Target, thiamine biosynthesis protein ThiS from Nitrospirota: MDIIITINGKSQNIKEGNTLMSLLKFLDINPGRVAVEYNREIIDKGQYDSVRLKENDNLEIITFVGGGNV

Starting nanobody (VHH), numbered sequentially along the chain: AVQLQASGGGFVQPGGSLRLSCAASGFTLSDYHTGWFRQAPGKEREFVSYIFRSGRNRYYEDSVKGRFTISRDNSKNTVYLQMNSLRAEDTATYYCAAEQLDISGKGQYLDEYWGQGTQVTVSS

A model of the two together, with the target as the first chain:
Amino acid sequence: MDIIITINGKSQNIKEGNTLMSLLKFLDINPGRVAVEYNREIIDKGQYDSVRLKENDNLEIITFVGGGNV
Amino acid sequence: AVQLQASGGGFVQPGGSLRLSCAASGFTLSDYHTGWFRQAPGKEREFVSYIFRSGRNRYYEDSVKGRFTISRDNSKNTVYLQMNSLRAEDTATYYCAAEQLDISGKGQYLDEYWGQGTQVTVSS
């Protein structure tokens, strides 16, 4: 079953049951190279596998290519 | 034309302050995550600070935390870096950048812009 979330201002369909970590892996995004704002709050990298995505969640993801770790 | 224009660098004594500006033209800065980076001669470029496009959350590299403040004025399409308590090790060329990672059904698309650098020199 798919849910609808917003990523960087655009709606996306994703499979129900994803964590933030599993979503990042599915998108081939290095979790060590991003900063994430989940529902208006910064999420520590250690929490990525604990955050379970649900309908209408809002994600803002910064990758800053070439800028090192954030 | 699309541009980010960084300015406000200069020469300052240790303990001094500078305010850098990064004005965007050709695009709306509040649609982008914005950050500051710096590069000293002979060193890799390093992250300094970012502000999420929402404007709500900010992050700072540990060595500048408590001394530097990132802010944004959407009415002027400009992001700022207020640098206080400057040290010799803050000497570098400072760059601003804006990014939007589009994760659509067509895959991933990174839209990014970089400003020209502005020199900050901290010396007694």
């Amino acid at each position: 079953m798919d849910i609808i979330i917003t990523i960087n201002g655009k709606s996306q369909n994703i499979k129900e049951g994803n964590t933030l970590m599993s979503l990042l892996k599915f998108l081939d995004i290095n979790p060590g190279r991003v900063a994430v704002e989940y529902n208006r709050e910064i999420i520590d990298k250690g929490q990525y596998d604990s955050v379970r995505l649900k309908e209408n969640d809002n994600l803002e993801i910064i990758t800053f290519v070439g800028g090192g770790n954030v | 034309a699309v541009q980010l224009q960084a300015s406000g660098g200069g020469f300052v004594q240790p303990g001094g302050s500078l305010r850098l500006s990064c004005a965007a033209s050709g695009f709306t800065l509040s649609d982008y995550h914005t950050g500051w980076f710096r590069q000293a001669p002979g060193k890799e470029r390093e992250f300094v600070s970012y502000i999420f496009r929402s404007g709500r959350n900010r992050y700072y590299e540990d060595s500048v935390k408590g001394r530097f403040t990132i802010s944004r004025d959407n009415s002027k399409n400009t992001v700022y870096l207020q640098m206080n308590s400057l040290r010799a090790e803050d000497t570098a060329t400072y760059y601003c950048a804006a990014e939007q990672l589009d994760i659509s059904g067509k895959g991933q698309y990174l839209d990014e812009y970089w400003g020209q650098g502005t020199q900050v020199t901290v010396s007694s």

The site centred on a hydrophobic patch formed by target A35, I42, I62, F64 and V65, bordered by the charged E37, R40 and E60. The binder's CDR2 covered much of this patch and its rim, while H33 in CDR1 met target N8 and I61. CDR3 ran along target I62 to V65 and reached I7, K10 and L27. All structures and effects on binding were computed, not measured.

## Round 1: F52I

F52I was predicted to diminish affinity. Binder F52 had spanned target A35, V36, E37, I42, E60 and I62, whereas isoleucine reached only I62. A smaller, branched side chain probably could not cover the same surface as the flat ring, and the starting design was retained.

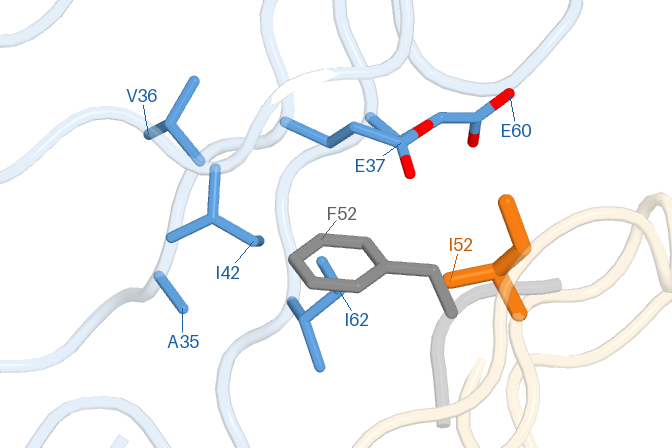
F52I is shown with the old side chain in gray, the new one in orange, and target A35, V36, E37, I42, E60 and I62 in blue. Each close-up shows one of several predicted models, with close polar atoms joined by dashes; some don't hold up in repeat predictions, and the text doesn't count them.

## Round 2: E99G and D102R

With E99G and D102R installed, the nanobody was expected to bind about equally well. Glycine gave up hydrogen bonds to target T63 and F64, and arginine lost the salt bridge to target K10. New contacts from binder Q100 and L101 to target N8 and I29 may have compensated. Neither change was kept.

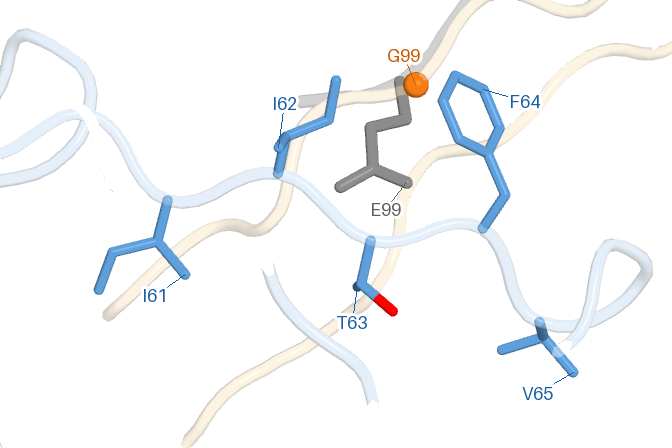
E99G is shown beside target I61 to V65.

## Round 3: Y50M

The Y50M mutation spared predicted affinity and was not adopted. Methionine lost tyrosine's contacts with target A35 and V70 but still lay against I62 and F64. That hydrophobic contact, with binder F47 now also meeting target F64, apparently sufficed in this design.

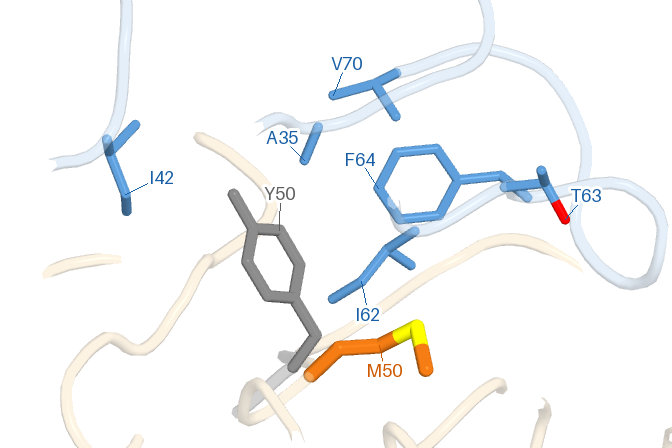
Y50M is shown among target A35, I62, F64 and V70.

## Round 4: Y50I

Y50I seemed to leave computed affinity intact. Isoleucine preserved the contacts with target I62, F64 and V70, while binder Y59 took over the one with target A35. The patch thus stayed covered, which may explain the tolerance. Tyrosine was retained.

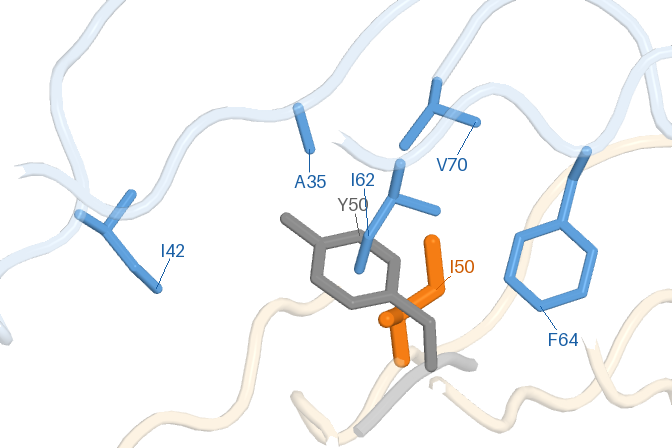
Y50I is shown with target A35, I42, I62, F64 and V70.

## Round 5: H33Y and F52Y

With H33Y and F52Y installed, the design was predicted to be a far inferior binder and was dropped. No reliable binding geometry emerged, so the new contacts could not be assessed. Both changes enlarged rings that had rested on target E60 and I62, making crowding plausible, but neither could be blamed individually.

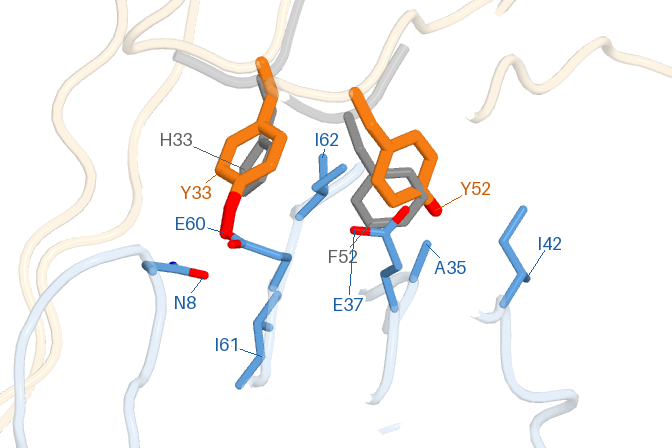
F52Y and H33Y are shown near target N8, E37, E60 and I62.

## Round 6: Y59L

The Y59L mutation greatly boosted predicted affinity and gave the best design so far. Tyrosine at this CDR2 position had made no lasting contact, whereas leucine settled against target F64. Binder F47 also reached F64, and binder E99 gained a hydrogen bond to the target V65 backbone. The compact aliphatic residue probably let the binder fit this hydrophobic loop more closely.

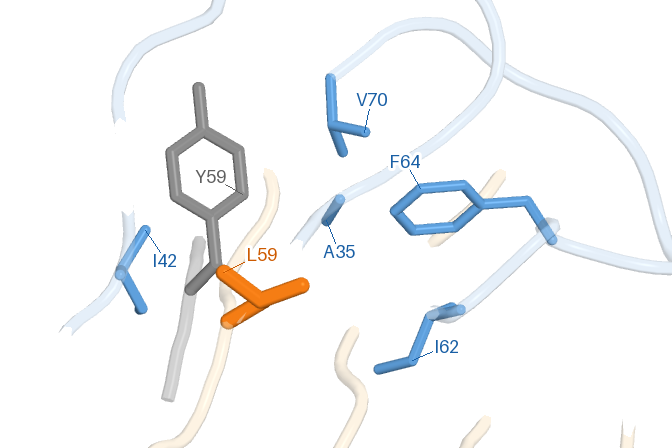
Y59L is shown with target A35, I42, I62, F64 and V70.

## Round 7: R56Y and E99G

Added to the Y59L design, R56Y and E99G seemed to diminish modelled affinity and were discarded. Tyrosine replaced a positive charge near target R40 with a hydrogen bond, but glycine erased the hydrogen bonds to target T63, F64 and V65. That loss, or added CDR3 flexibility, may have outweighed any gain, although the effects were not separated.

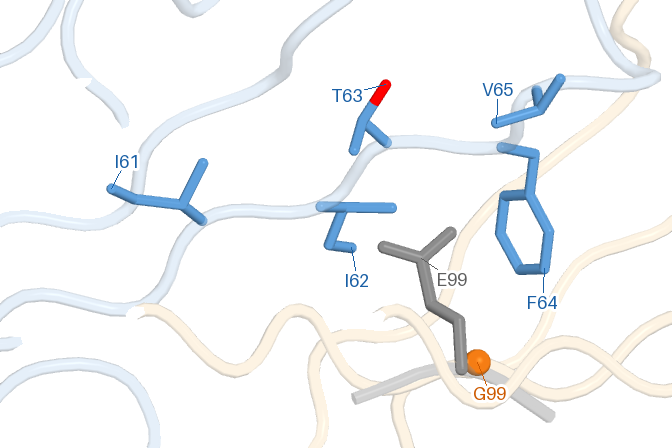
E99G is shown alongside target I61 to V65.

## Round 8: N57I and E112D

With N57I and E112D installed, the nanobody was expected to bind far more weakly, and both were rejected. Binder N57 had hydrogen-bonded to target E37 and the R40 backbone. Isoleucine rested against target E37, E41 and I42 but could supply neither bond. Binder residue 112 kept its contact with target V65, leaving N57I the likelier, though unproven, cause.

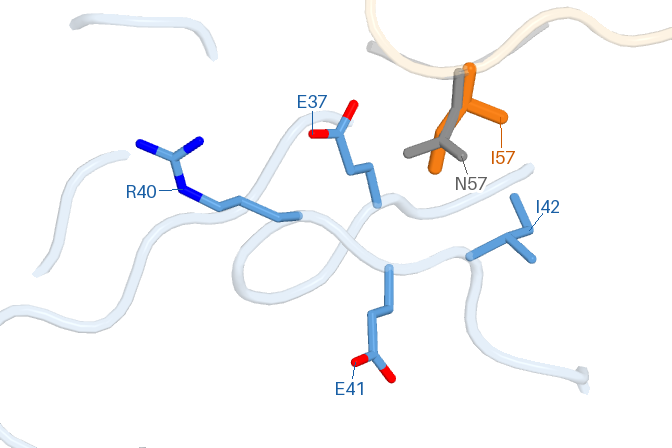
N57I is shown with target E37, R40, E41 and I42.

## Round 9: F52H and N57S

The F52H and N57S mutations severely compromised predicted affinity and were not kept. The complex was too uncertain for contacts to explain the result. Histidine is more polar than phenylalanine and serine is shorter than asparagine, so the pair may have weakened both packing and hydrogen bonding around target E37.

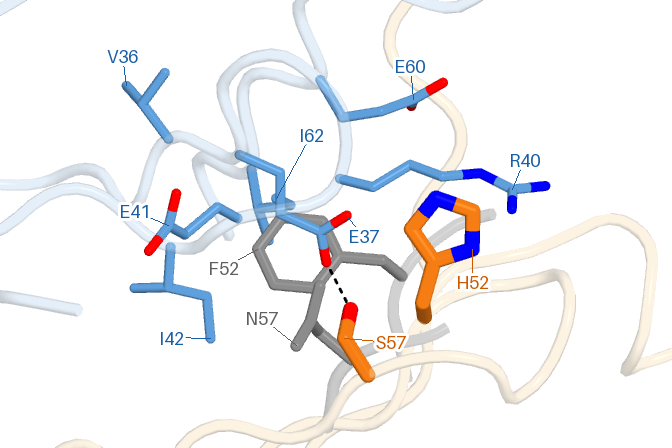
F52H and N57S are shown near target E37, R40, I42 and I62.

## Round 10: Y50I

Y50I, now made in the Y59L design, was predicted to diminish affinity and was set aside. Isoleucine touched target F64 and V70 as well as I62, tyrosine's only partner here. Binder H33 traded its hydrogen bonds to target N8 and I61 for one to E60. The same trade had been harmless in round 4, so the difference may reflect having leucine at binder position 59.

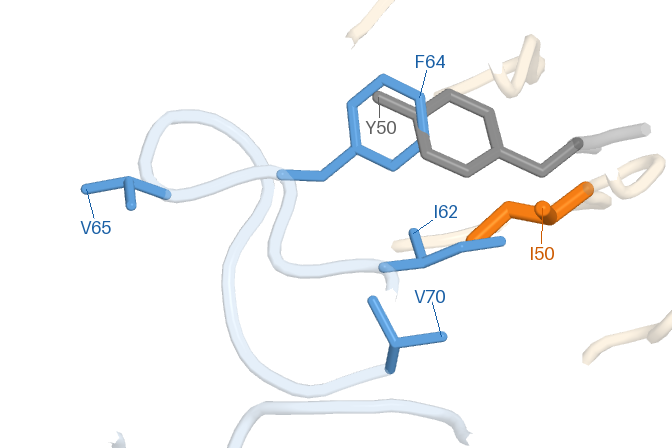
Y50I is shown with target I62, F64, V65 and V70.

## Round 11: Y50L

With Y50L installed, the design was modelled as an inferior binder, so tyrosine stayed. Leucine kept the contact with target I62, but binder H33 again switched partners, and binder F37 moved from target G66 to G67. Alongside L59, the tyrosine ring may have helped position its neighbours.

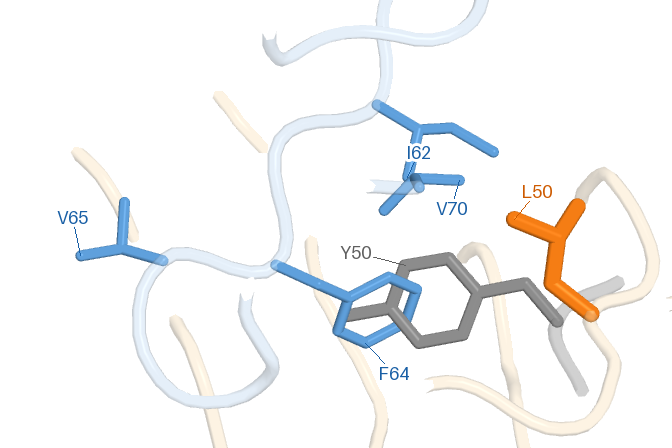
Y50L is shown beside target I62, F64, V65 and V70.

## Round 12: I103G

The I103G mutation sharply compromised computed affinity and was rejected. This CDR3 isoleucine had nestled against target I7, Q12 and L27, whereas glycine only grazed Q12. The adjacent salt bridge from binder D102 to target K10 also disappeared, suggesting that the hydrophobic side chain anchored this part of the loop.

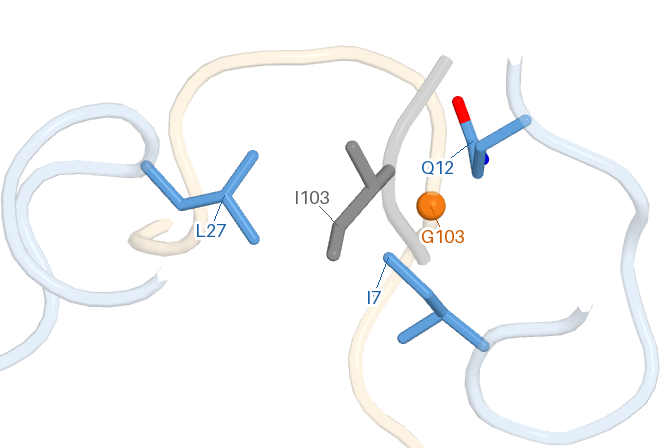
I103G is shown with target I7, Q12 and L27.

## Round 13: H33R

H33R seemed to diminish predicted affinity greatly and was dropped. Arginine formed a salt bridge with target E60 but lost histidine's hydrogen bonds to target N8 and the I61 backbone. Binder L59 also left target F64. The charge pairing apparently could not repay the poorer fit of a long side chain.

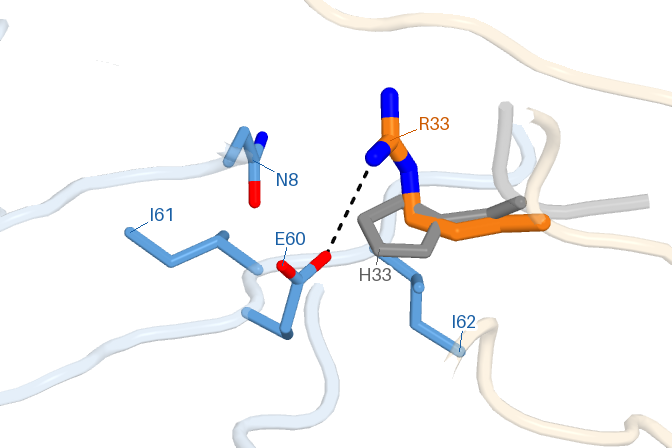
H33R is shown with target N8, E60, I61 and I62.

## Round 14: H33Y

With H33Y installed alone, the nanobody was expected to be a far inferior binder, and histidine was retained. Tyrosine hydrogen-bonded to target N8 and E60 but, like arginine, missed the I61 backbone. Binder L110 also lost target V65. Both substitutions suggested that the position suited a small polar ring.

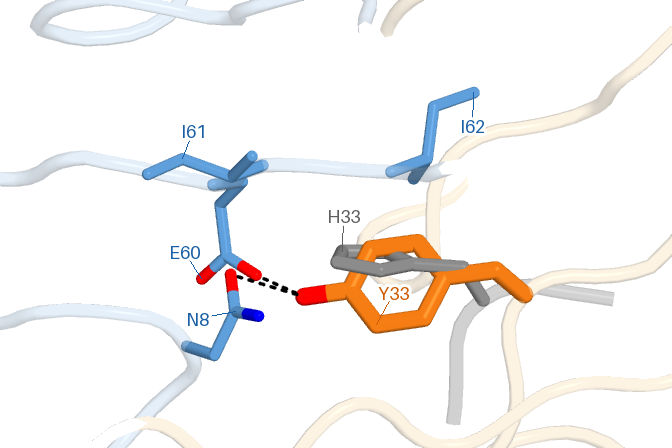
H33Y is shown among target N8, E60, I61 and I62.

## Round 15: E99D

The E99D mutation spared modelled affinity but was not adopted. The shorter aspartate only brushed target I62, T63 and F64, forfeiting glutamate's hydrogen bonds. Those bonds may have contributed less than they appeared to, or new contacts from binder S54 and R56 to target E60 and E37 may have offset them.

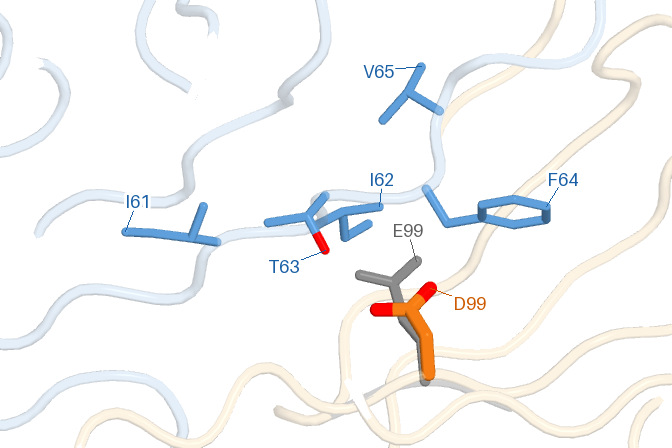
E99D is shown beside target I61 to V65.

## Round 16: A97V

A97V was predicted to enhance affinity and joined Y59L in the best design so far. At the base of CDR3, alanine and valine both made only glancing contact with target V65, so direct contacts did not explain the gain. Binder F37 shifted from target G66 to V65, hinting that the added bulk improved nearby packing.

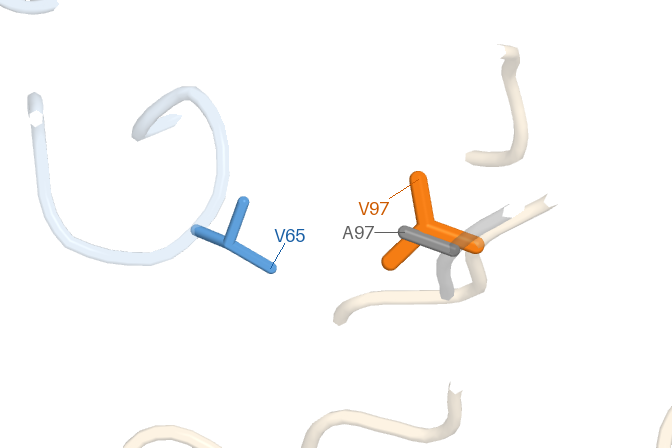
A97V is shown with target V65.

## Round 17: F52D

With F52D installed, the design was computed to be a far inferior binder and was discarded. Aspartate abandoned the ring's broad hydrophobic contact and placed a negative charge beside target E37. The binder shifted on the target, probably through both repulsion and lost packing.

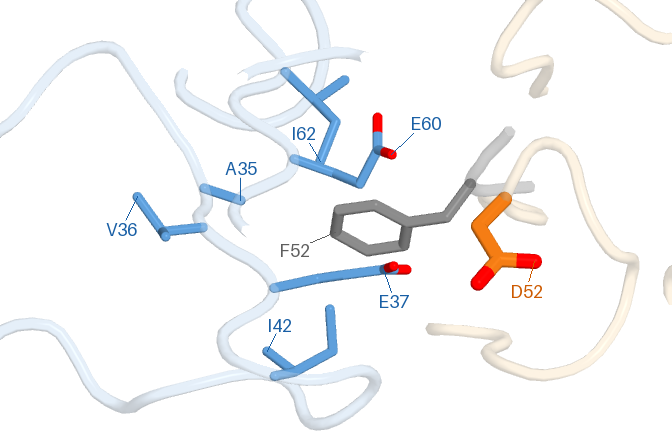
F52D is shown with target A35, V36, E37, I42, E60 and I62.

## Round 18: S54K

The S54K mutation left predicted affinity about the same and was not kept. Serine in CDR2 had hydrogen-bonded to target E37, whereas lysine bonded to target N58 and leaned on E60. No salt bridge formed despite the acidic surroundings, so one polar contact apparently just replaced another.

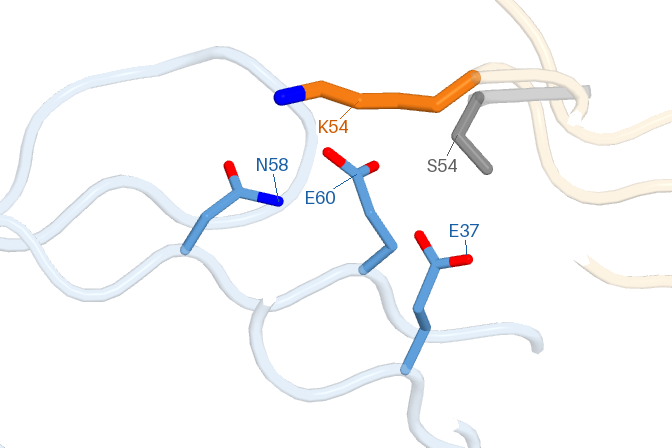
S54K is shown with target E37, N58 and E60.

## Round 19: R56Y and Q100N

R56Y and Q100N together seemed to enhance computed affinity, and both were carried forward. Tyrosine, like arginine, lay against target R40 and hydrogen-bonded to it, but without the repelling charge. Binder residue 100 only skimmed target N8 before and after. Charge relief was the likelier explanation, although R56Y was never tested alone and had fared worse when paired with E99G.

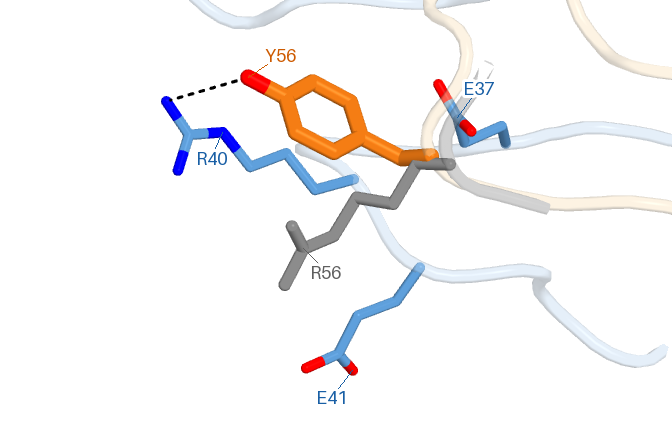
R56Y is shown with target E37, R40 and E41.

## Final design and target preferences

The best design overall carried R56Y, Y59L, A97V and Q100N. It had a confidently modelled interface and was predicted to bind far better than the start.

Final sequence: AVQLQASGGGFVQPGGSLRLSCAASGFTLSDYHTGWFRQAPGKEREFVSYIFRSGYNRLYEDSVKGRFTISRDNSKNTVYLQMNSLRAEDTATYYCVAENLDISGKGQYLDEYWGQGTQVTVSS

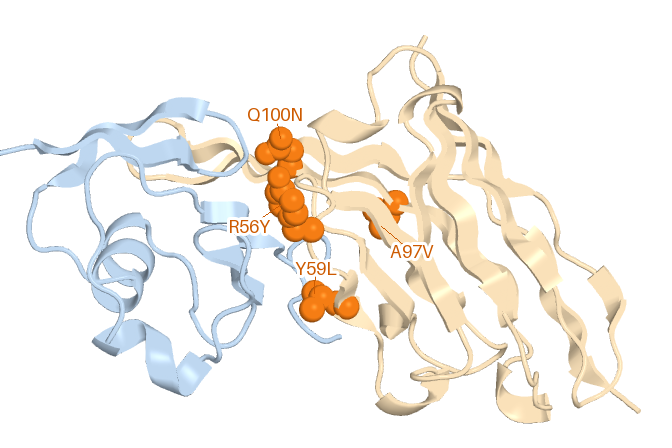
The final complex is shown with the target in pale blue, the binder in pale orange and the side chains that differ from the start as orange spheres.

The predictions favored a binder built on three side chains: phenylalanine at 52 across target A35, I42 and I62, histidine at 33 bonding to target N8 and the I61 backbone, and hydrophobic isoleucine at 103 against target I7 and L27. Around target F64 and V65, they preferred leucine at binder position 59 and valine at 97, with tyrosine at 50 once L59 was present. Paired changes pointed, less firmly, to a hydrogen-bonding asparagine at binder position 57 and a neutral aromatic residue at 56, facing target E37 and R40. Binder positions 54 and 99 tolerated lysine and aspartate, respectively.

The predictions disfavored a smaller or acidic residue at binder position 52, a larger one at 33 and glycine at 103. They also suggested avoiding positive charge beside target R40, and rechecking any tolerated substitution after a neighbour has changed.